# An antibody Fv against YlxQ, step by step

Our starting design is an antibody Fv that sits across helices and loops of the putative ribosomal protein YlxQ, from an unclassified Candidatus Izimaplasma. Every structure and every change in binding here comes from computation, not experiment.

The target: MNKKILNLLGLAYRARKVVLGQEFVLKELARTPNTVVFLASDSGDNIKKKINDKTKIYDFTLITQFTAEEISKAMGKENRRLVLVNDKGFNKKFREYLNS

The starting Fv: VH: QVQLQESGAELMKPGASVKLSCKTSGYPFTFYAIEWLKQRPGHGLEWVGEIIILIRDAKYNEKFKGRATFTADTSSNMAYMQLSSLTTEDSAIYYCAREILSPYRFIDYWGQGTSVTVSS VL: DIVMTQSPSSLSVSAGEKVTLSCKSSQSLFLKQYGINTLAWYQQKPGQAPKLLIYGASFRYSGVPDRFTGSGSGTDFTLTISSVQAEDLAVYYCQNNLNDLKTFGAGTKLELK

A model of the two together, with the target as the first chain:
């Protein structure tokens, strides 16, 4: 299950359906409903609190079981702790994997 | 040995629907997109749309939205395009093609094309 | 929609000549988030489906002879054939893949004298 979720994230990145960077992710959360957000399990407390507060305001699925290394490697990147997926098709599939 | 084999030529009447098939082999079908393209003599290539197989997400050129429908069967590695409400303007060669899902998003293998003729 | 303009519409050359085909887009094809140009070149020989030659504006696809060279960025792109061979008789299309809507140029028909 976790491998399928990370593989799907890699595919979403290659399909150009992800938003990277805290500033851009927070802006996208405000304008796009029902997104999927990956927050690294080993992130600092400040970003964890900031994203958790946004769950009270915006509708999105929050995925927190992966480390920054796992998230980054899935996309062929480094040092990525926060990733938003803004495609309805990919996001439906992420939710299916999470509920299975 | 990537192959995309398309269905045979279709002779149709205006107002009918046609369903074209694309049989794929030699690669892991679910991890790619299938593109559909239209080519009329003198009009070049026109994108009909795409389906990302793993997620069954289809996107359509607005010119065909509402008339074109993409489906896929992963058990048989088949992709399909149905086009409804045919007119003579739909007479063309239709290609299915594989798009590699990389940031460049290019089409690397094409089917041989299916000729569709719409005449009264 | 991004309009792709190819020139010339056709040309006739002798074997061994160098040719340069132009493709211009109505807006930049540079995808900033990924640092790439989203332009591809295809070759379509008579009676055949198109074949990929160049992706990312300048990268040759596997098996494409090194006489084919893609260059350019942003809005202006070229395909150069350093020494035309008889087998290069075809129509050449450029394709934009910046947005979800893919658009093609009208093509350049290459003929041999």
């Amino acid at each position: 299950m976790n491998k399928k979720i990370l593989n799907l994230l890699g595919l979403a990145y290659r399909a150009r359906k992800v938003v990277l960077g805290q500033e851009f992710v927070l802006k996208e959360l405000a304008r796009t409903p029902n997104t999927v957000v990956f927050l690294a399990s080993d992130s600092g407390d400040n970003i964890k609190k900031k994203i958790n507060d946004k769950t009270k305001i915006y509708d999105f699925t929050l995925i927190t079981q992966f480390t920054a290394e796992e998230i980054s490697k899935a996309m062929g990147k480094e040092n990525r702790r926060l990733v938003l997926v803004n495609d309805k098709g990919f996001n439906k599939k992420f939710r299916e994997y999470l509920n299975s | 040995q990537v192959q995309l084999q398309e269905s045979g030529a279709e002779l149709m009447k205006p107002g009918a629907s046609v369903k074209l098939s694309c049989k794929t082999s030699g690669y892991p079908f679910t991890f790619y997109a299938i593109e559909w393209l239209k080519q009329r003599p003198g009009h070049g290539l026109e994108w009909v749309g795409e389906i990302i197989i793993l997620i069954r997400d289809a996107k359509y050129n607005e010119k065909f939205k509402g008339r074109a429908t993409f489906t896929a069967d992963t058990s048989s590695n088949m992709a399909y395009m149905q086009l409804s409400s045919l007119t003579t303007e739909d007479s063309a060669i239709y290609y299915c093609a594989r798009e590699i899902l990389s940031p460049y998003r290019f089409i690397d293998y094409w089917g041989q094309g299916t000729s569709v003729t719409v005449s009264s | 929609d991004i309009v792709m303009t190819q020139s010339p519409s056709s040309l006739s050359v002798s074997a061994g000549e160098k040719v340069t085909l132009s493709c211009k887009s109505s807006q930049s094809l540079f995808l900033k988030q990924y640092g790439i140009n989203t332009l591809a070149w295809y070759q379509q020989k008579p009676g055949q489906a198109p074949k990929l030659l160049i992706y990312g504006a300048s990268f040759r696809y596997s098996g494409v002879p090194d006489r084919f060279t893609g260059s350019g960025s942003g809005t202006d792109f070229t395909l150069t054939i350093s020494s035309v061979q008889a087998e290069d008789l075809a129509v050449y299309y450029c394709q934009n893949n910046l947005n979800d809507l893919k658009t093609f140029g009208a093509g350049t028909k290459l003929e041999l004298k």

H: and L: mark the heavy and light chains, each numbered sequentially; residues without a prefix are the target's. CDR-H2 covers a largely nonpolar patch around L11, G89 and F90. CDR-H3 and CDR-L1 meet the stretch from Y13 to V18, often through backbone hydrogen bonds, and L:D100 pairs with K17. Each step is compared with the template, our best design up to that point.

## 1. An aspartate in CDR-H2

We begin with H:D57H, which ranks about level with the start. Histidine keeps the contact with G89 and removes a negative charge near D87, so that repulsion apparently costs little. We keep the aspartate.

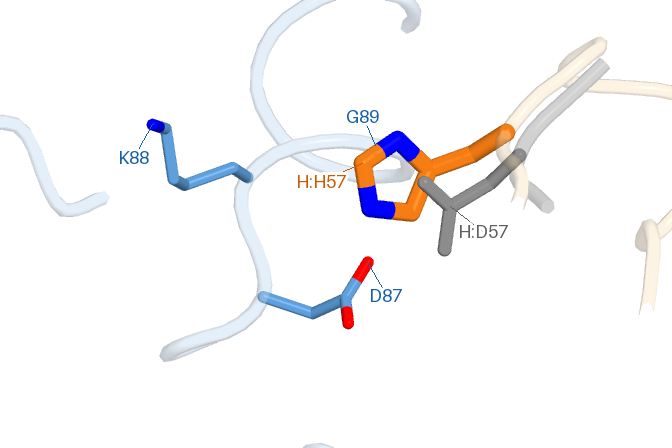
H:D57H near D87, K88 and G89, with the old side chain gray, the new one orange and target residues blue. Each close-up shows one of several predicted models, with close polar atoms joined by dashes; the text goes by what most predictions agree on, which may be fewer bonds.

## 2. An alanine in CDR-H1

H:A33I ranks far higher and becomes the template. Alanine has no lasting contact, and isoleucine only grazes A15, but CDR-H3 changes its grip. H:P103 gains Y13, H:R105 rests against A15, and H:Y104 makes a backbone hydrogen bond with R16, while H:L101 gives up L11 and its bond to R14. The extra bulk may work by bracing that loop.

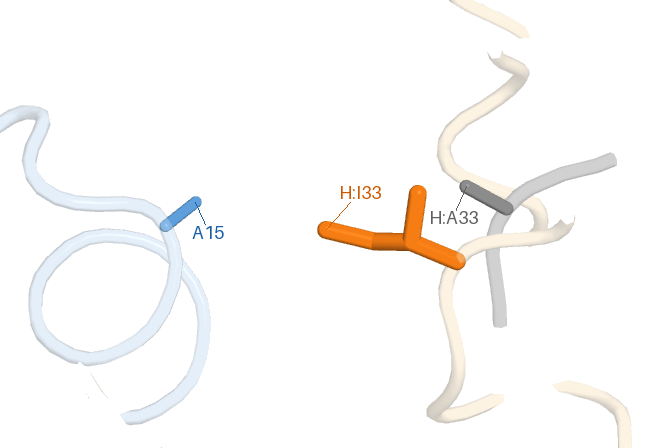
H:A33I beside A15.

## 3. Heavy position 33 again

With H:I33P, the design ranks lower. The light touch on A15 disappears. Proline, like alanine, probably fills too little space, and it also constrains the backbone. Isoleucine stays.

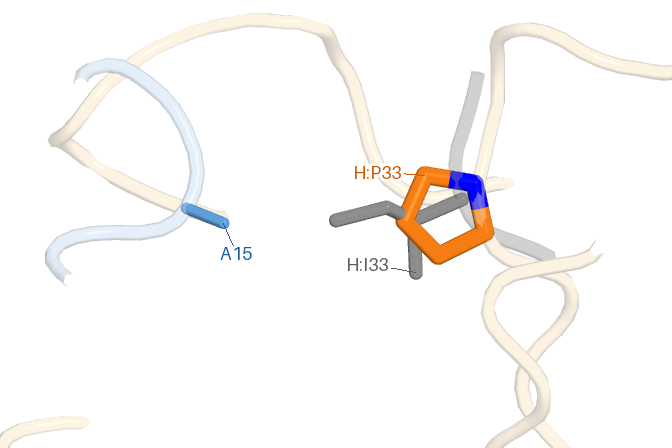
H:I33P beside A15.

## 4. CDR-H3 and CDR-L1

H:R105Y with L:Q33F greatly underperforms in silico. In the template, the arginine lies against A15 and R16, and the glutamine brushes V18, V19 and L20. With both aromatic rings in, the model cannot place the Fv reliably, so contacts offer no explanation. We drop the pair.

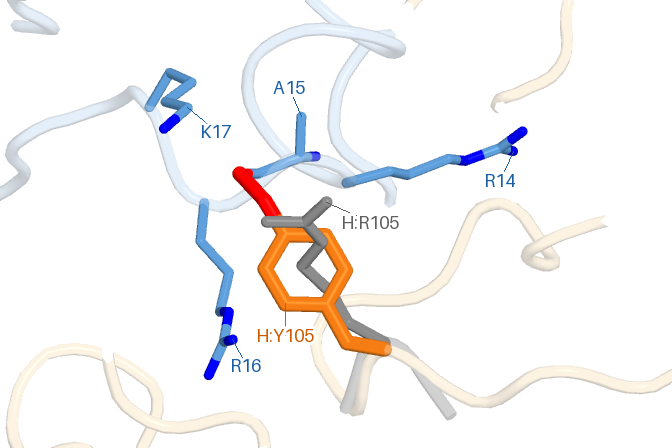
H:R105Y with R14, A15, R16 and K17.

## 5. An isoleucine in CDR-H2

H:I55V is predicted to diminish binding. Valine still meets G89 and F90 but loses K93; the H:L54 contact with L11 and the H:K59 salt bridge to D87 also go. Isoleucine's extra carbon seems to help seat the loop, and we retain it.

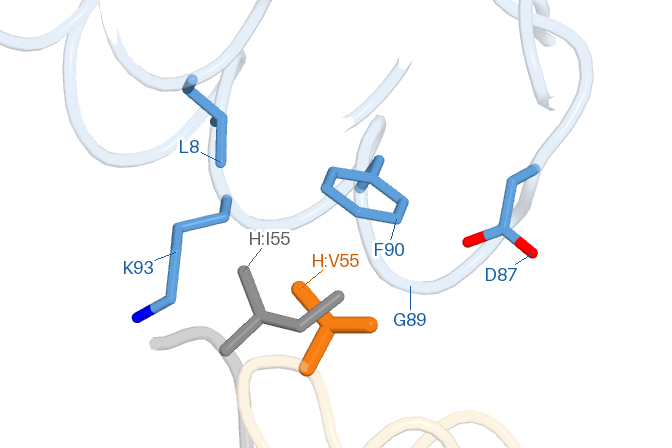
H:I55V among L8, D87, G89, F90 and K93.

## 6. Three loops at once

Together, H:F31Y, H:L101E and L:Q33M rank better, giving us a new template. In CDR-L1, methionine settles against L20 and F24, a nonpolar surface that plausibly suits it better than glutamine. The CDR-H1 tyrosine skims N7 and R14 as well as L11.

In CDR-H3, glutamate touches R14 less than leucine did, but neighbouring H:I100 now engages L11 and R14. The H:K59 salt bridge is lost. We cannot credit any one substitution.

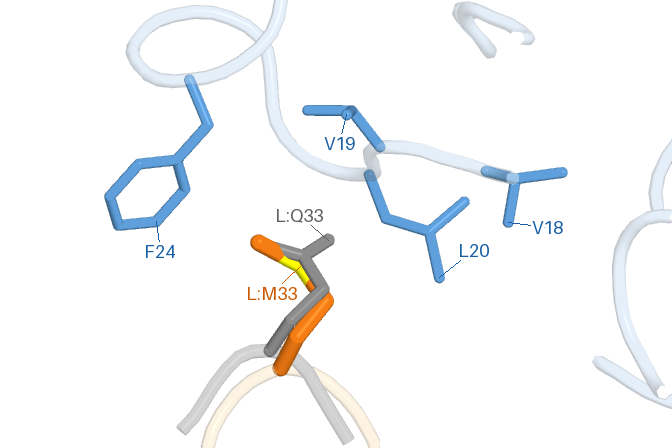
L:Q33M with V18, V19, L20 and F24.

## 7. Aspartates in CDR-H3 and CDR-L3

The combination H:S102D, H:P103D and L:N97D is far less likely to bind, by the model. H:D103 gains a salt bridge to K77 and a hydrogen bond to Y13, L:D97 pairs with R16, and H:D102 stays marginal. Meanwhile, H:I100 loses L11 and R14. Perhaps the new bridges cannot repay the cost of stripping water from those charges and losing proline's rigidity. The template stands.

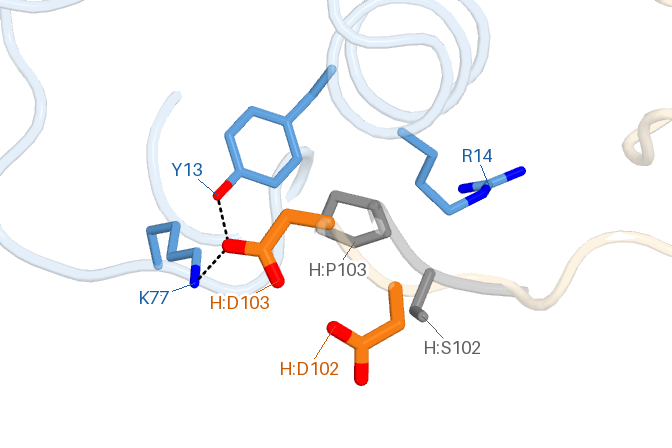
H:P103D and H:S102D near Y13, R14 and K77.

## 8. The base of CDR-H3

H:E99N ranks worse and is set aside. Neither residue has a persistent contact with the target, so the interface does not explain this. Glutamate might support the loop from within.

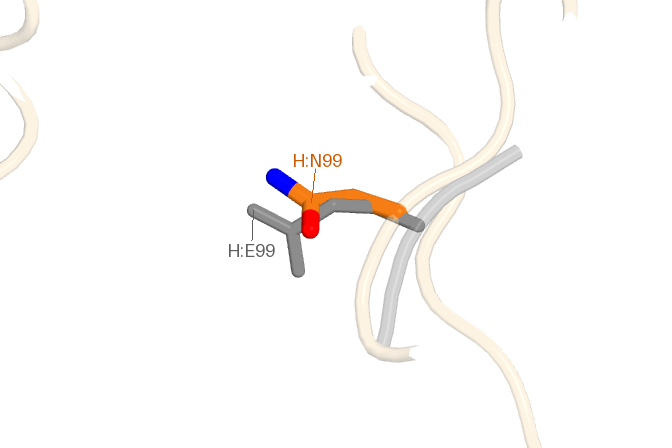
H:E99N, with no target residue close enough to show.

## 9. Both sides of CDR-H3

Pairing H:I100V with H:R105W ranks much lower. Valine loses isoleucine's hold on L11, R14 and A15. Tryptophan lies along Y13, R14 and R16 and hydrogen-bonds to the Y13 backbone, but the Fv shifts: H:I55 leaves K93, and H:P103 loses its bond to R16. The ring may fit only at its neighbours' expense. Neither substitution is kept.

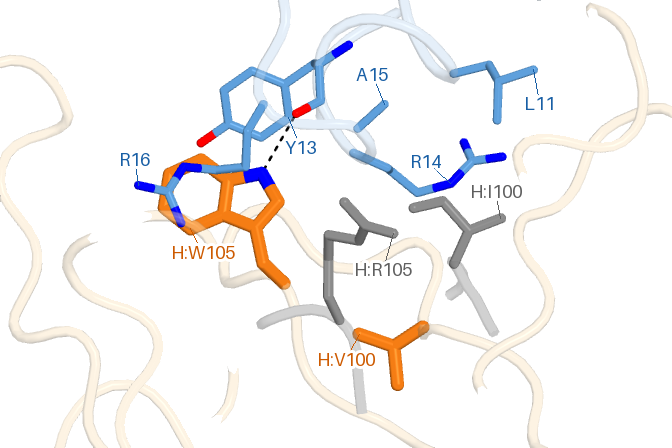
H:R105W and H:I100V with L11 and Y13 through R16.

## 10. CDR-H2, CDR-H3 and CDR-L1

Next come H:I52L, H:S102R and L:Y34R, which rank far worse, leaving the template unchanged. Beforehand, H:I52 rests on F90, H:S102 grazes R14, and L:Y34 meets Y13 and R16. Afterwards there is no trustworthy pose to read. Adding arginines near the target's own arginines could cause repulsion, but that is conjecture.

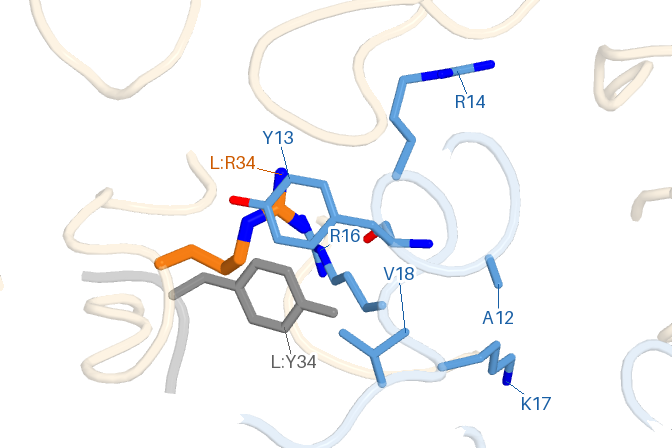
L:Y34R, overlaid on the template's pose, near Y13, R14, R16 and K17.

## 11. CDR-H2 and CDR-H3

H:L54P plus H:S102F is predicted to diminish binding sharply. The leucine had lain against L11 and K93, and the serine beside R14. The variant's placement is uncertain; proline might distort one loop, or phenylalanine crowd the other. Both are discarded.

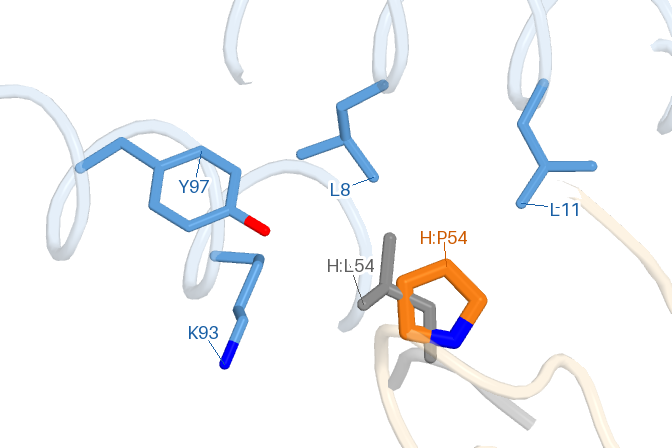
H:L54P near L8, L11, K93 and Y97.

## 12. CDR-H1, CDR-H2 and CDR-L1

The model ranks H:Y31V, H:K59Q and L:M33Y far lower. This set removes a positive charge near K17, but also replaces the tyrosine by L11 and the methionine against L20 and F24. No dependable pose emerges to show which matters, and we keep the template.

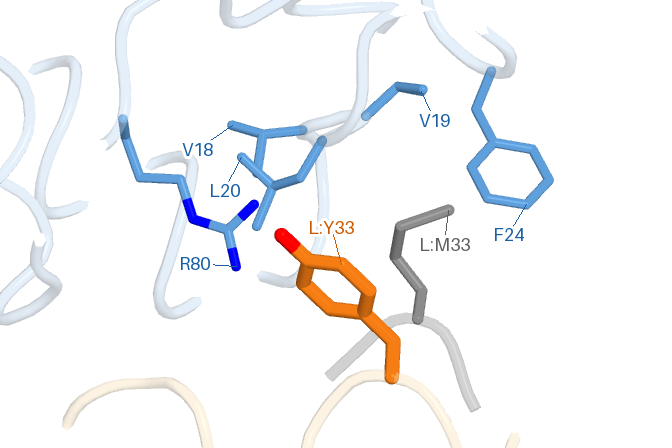
L:M33Y, overlaid on the template's pose, near V18, V19, L20, F24 and R80.

## 13. Leucines in CDR-H3 and CDR-L1

H:R105L with L:M33L underperforms in silico by a wide margin. H:L105 keeps R16 but loses A15, while L:L33 keeps F24 but loses L20. Branched leucine may lack the reach of the longer, flexible chains, so those stay.

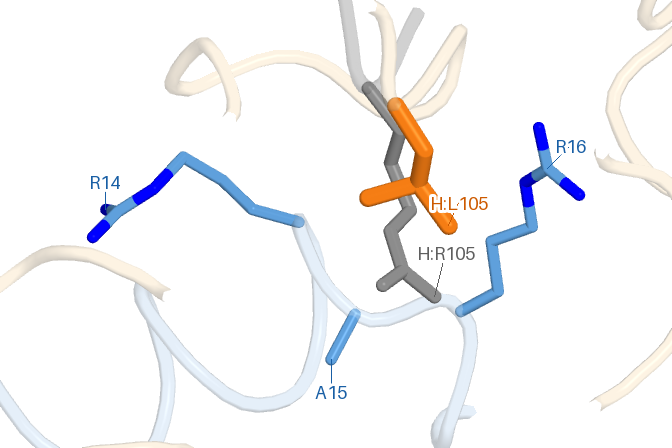
H:R105L beside R14, A15 and R16.

## 14. A tyrosine in CDR-L1

On its own, L:Y34V ranks far worse. Tyrosine lies against Y13 and R16 and hydrogen-bonds to the Y13 backbone; valine merely grazes Y13. Nearby, H:I100 loses its bond to R14, and L:M33 loses L20. The ring and hydroxyl appear to anchor this region, and we keep them.

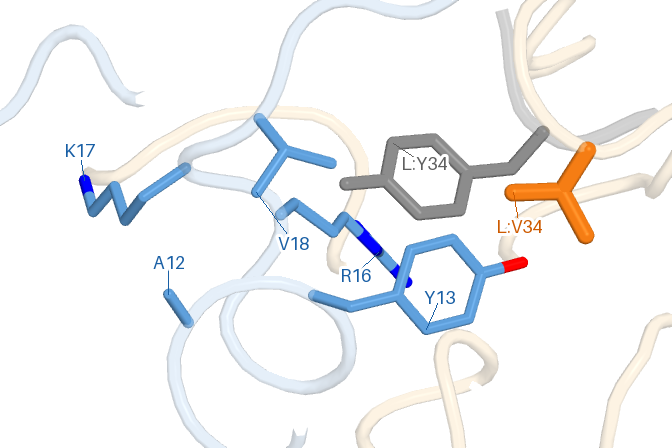
L:Y34V with A12, Y13, R16, K17 and V18.

## 15. CDR-H1 and CDR-H2

H:Y32S with H:L54V is predicted to boost binding, and we adopt both. Serine brushes L11, where tyrosine had no regular contact. Valine trades leucine's firmer contacts with L11 and K93 for light ones that extend to L8 and Y97.

H:Y31 now lies against L8, hydrogen-bonds to Y97 and makes a backbone bond with R14, while H:I100 lets go of L11 and R14. Together, the smaller side chains may make room for that tyrosine.

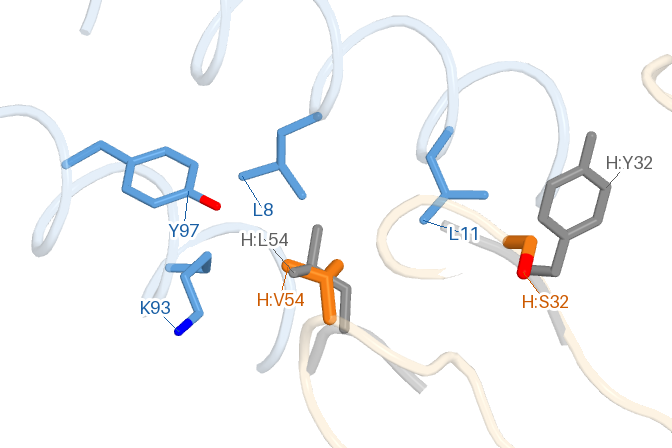
H:L54V and H:Y32S near L8, L11, K93 and Y97.

## 16. CDR-H1 and CDR-L1

H:Y31G, L:L31I and L:T38P together rank lower and are not carried forward. Glycine gives up the tyrosine's contacts with N7, L8 and Y97, barely reaching L11 and R14. Both light-chain positions meet R16 much as before, which makes the missing tyrosine a plausible, though unisolated, cause.

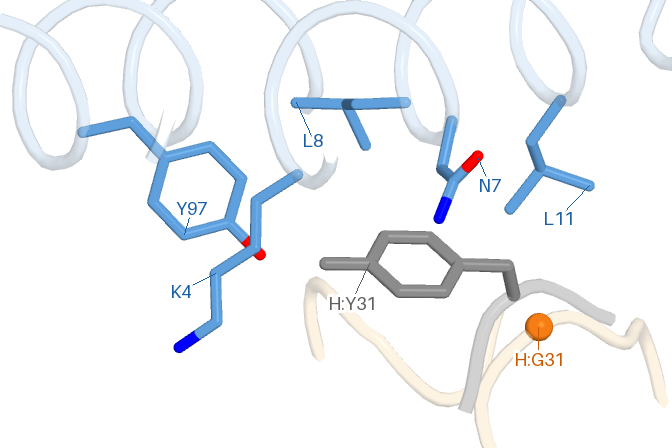
H:Y31G with K4, N7, L8, L11 and Y97.

## 17. A leucine in CDR-L1

L:L31V leaves the ranking essentially unchanged. Valine has less contact with R16, and H:Y104 loses its bond there, but H:P103 gains contact with R16, and L:M33 with F24. These changes may offset one another. Leucine stays.

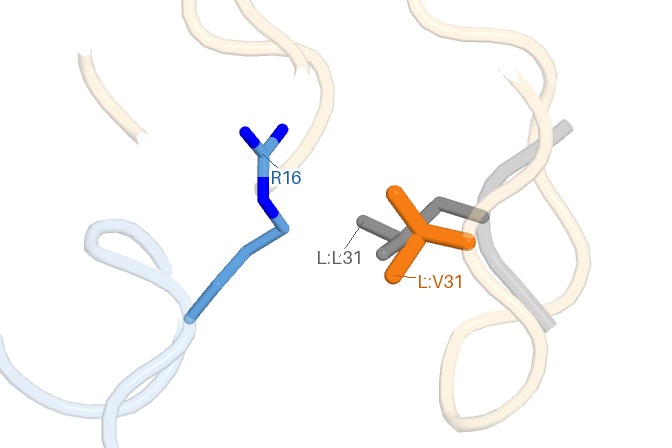
L:L31V beside R16.

## 18. CDR-H2, CDR-H3 and CDR-L1

With H:I55V, H:P103M and L:L31I, the Fv is much less likely to bind, by the model. Valine again loses K93, as in step 5. Methionine preserves proline's contacts with Y13 and R16, and L:I31 still meets R16. Lost loop rigidity may add to the cost, though the contacts do not explain its size. The template holds.

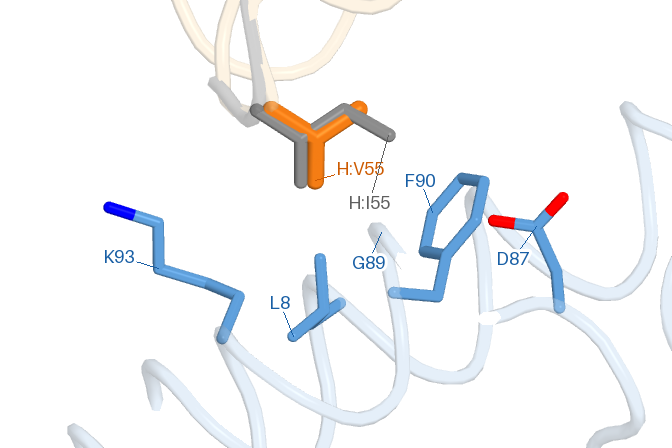
H:I55V with L8, D87, G89, F90 and K93.

## What this target wants

The best design comes from step 15 and carries H:F31Y, H:Y32S, H:A33I, H:L54V, H:L101E and L:Q33M. It ranks far above the start, with a confidently predicted interface.

The final Fv: VH: QVQLQESGAELMKPGASVKLSCKTSGYPFTYSIIEWLKQRPGHGLEWVGEIIIVIRDAKYNEKFKGRATFTADTSSNMAYMQLSSLTTEDSAIYYCAREIESPYRFIDYWGQGTSVTVSS VL: DIVMTQSPSSLSVSAGEKVTLSCKSSQSLFLKMYGINTLAWYQQKPGQAPKLLIYGASFRYSGVPDRFTGSGSGTDFTLTISSVQAEDLAVYYCQNNLNDLKTFGAGTKLELK

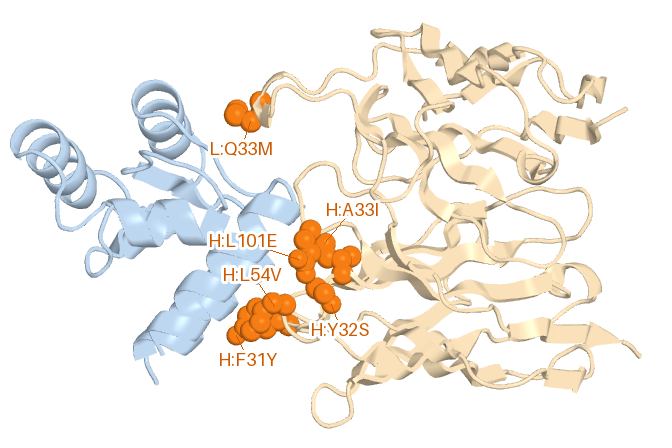
The final complex, with the target pale blue, the binder pale orange and side chains changed from the start as orange spheres.

On the helices, the predictions favor nonpolar side chains of the right size: H:I33 against L11, H:I52 against F90, and H:I55 spanning G89, F90 and K93. Smaller residues at H:32 and H:54 are favored as a pair, alongside H:Y31 reaching N7, L8 and Y97.

Around R16, they favor close packing with backbone hydrogen bonds. H:P103, H:Y104 and L:N97 bond to R16, L:Y34 lies against Y13 and R16, and H:R105 runs along R14 to R16. L:D100 supplies a salt bridge to K17. There is some latitude at H:57 and L:31.

The predictions argue against shortening H:I55 or L:Y34, putting proline at H:33, or swapping H:E99 for asparagine. Replacing H:P103 or H:R105 also fares poorly, though always in combination with other substitutions. And although this face of YlxQ is rich in positive charge, the model does not reward simply loading the loops with aspartates.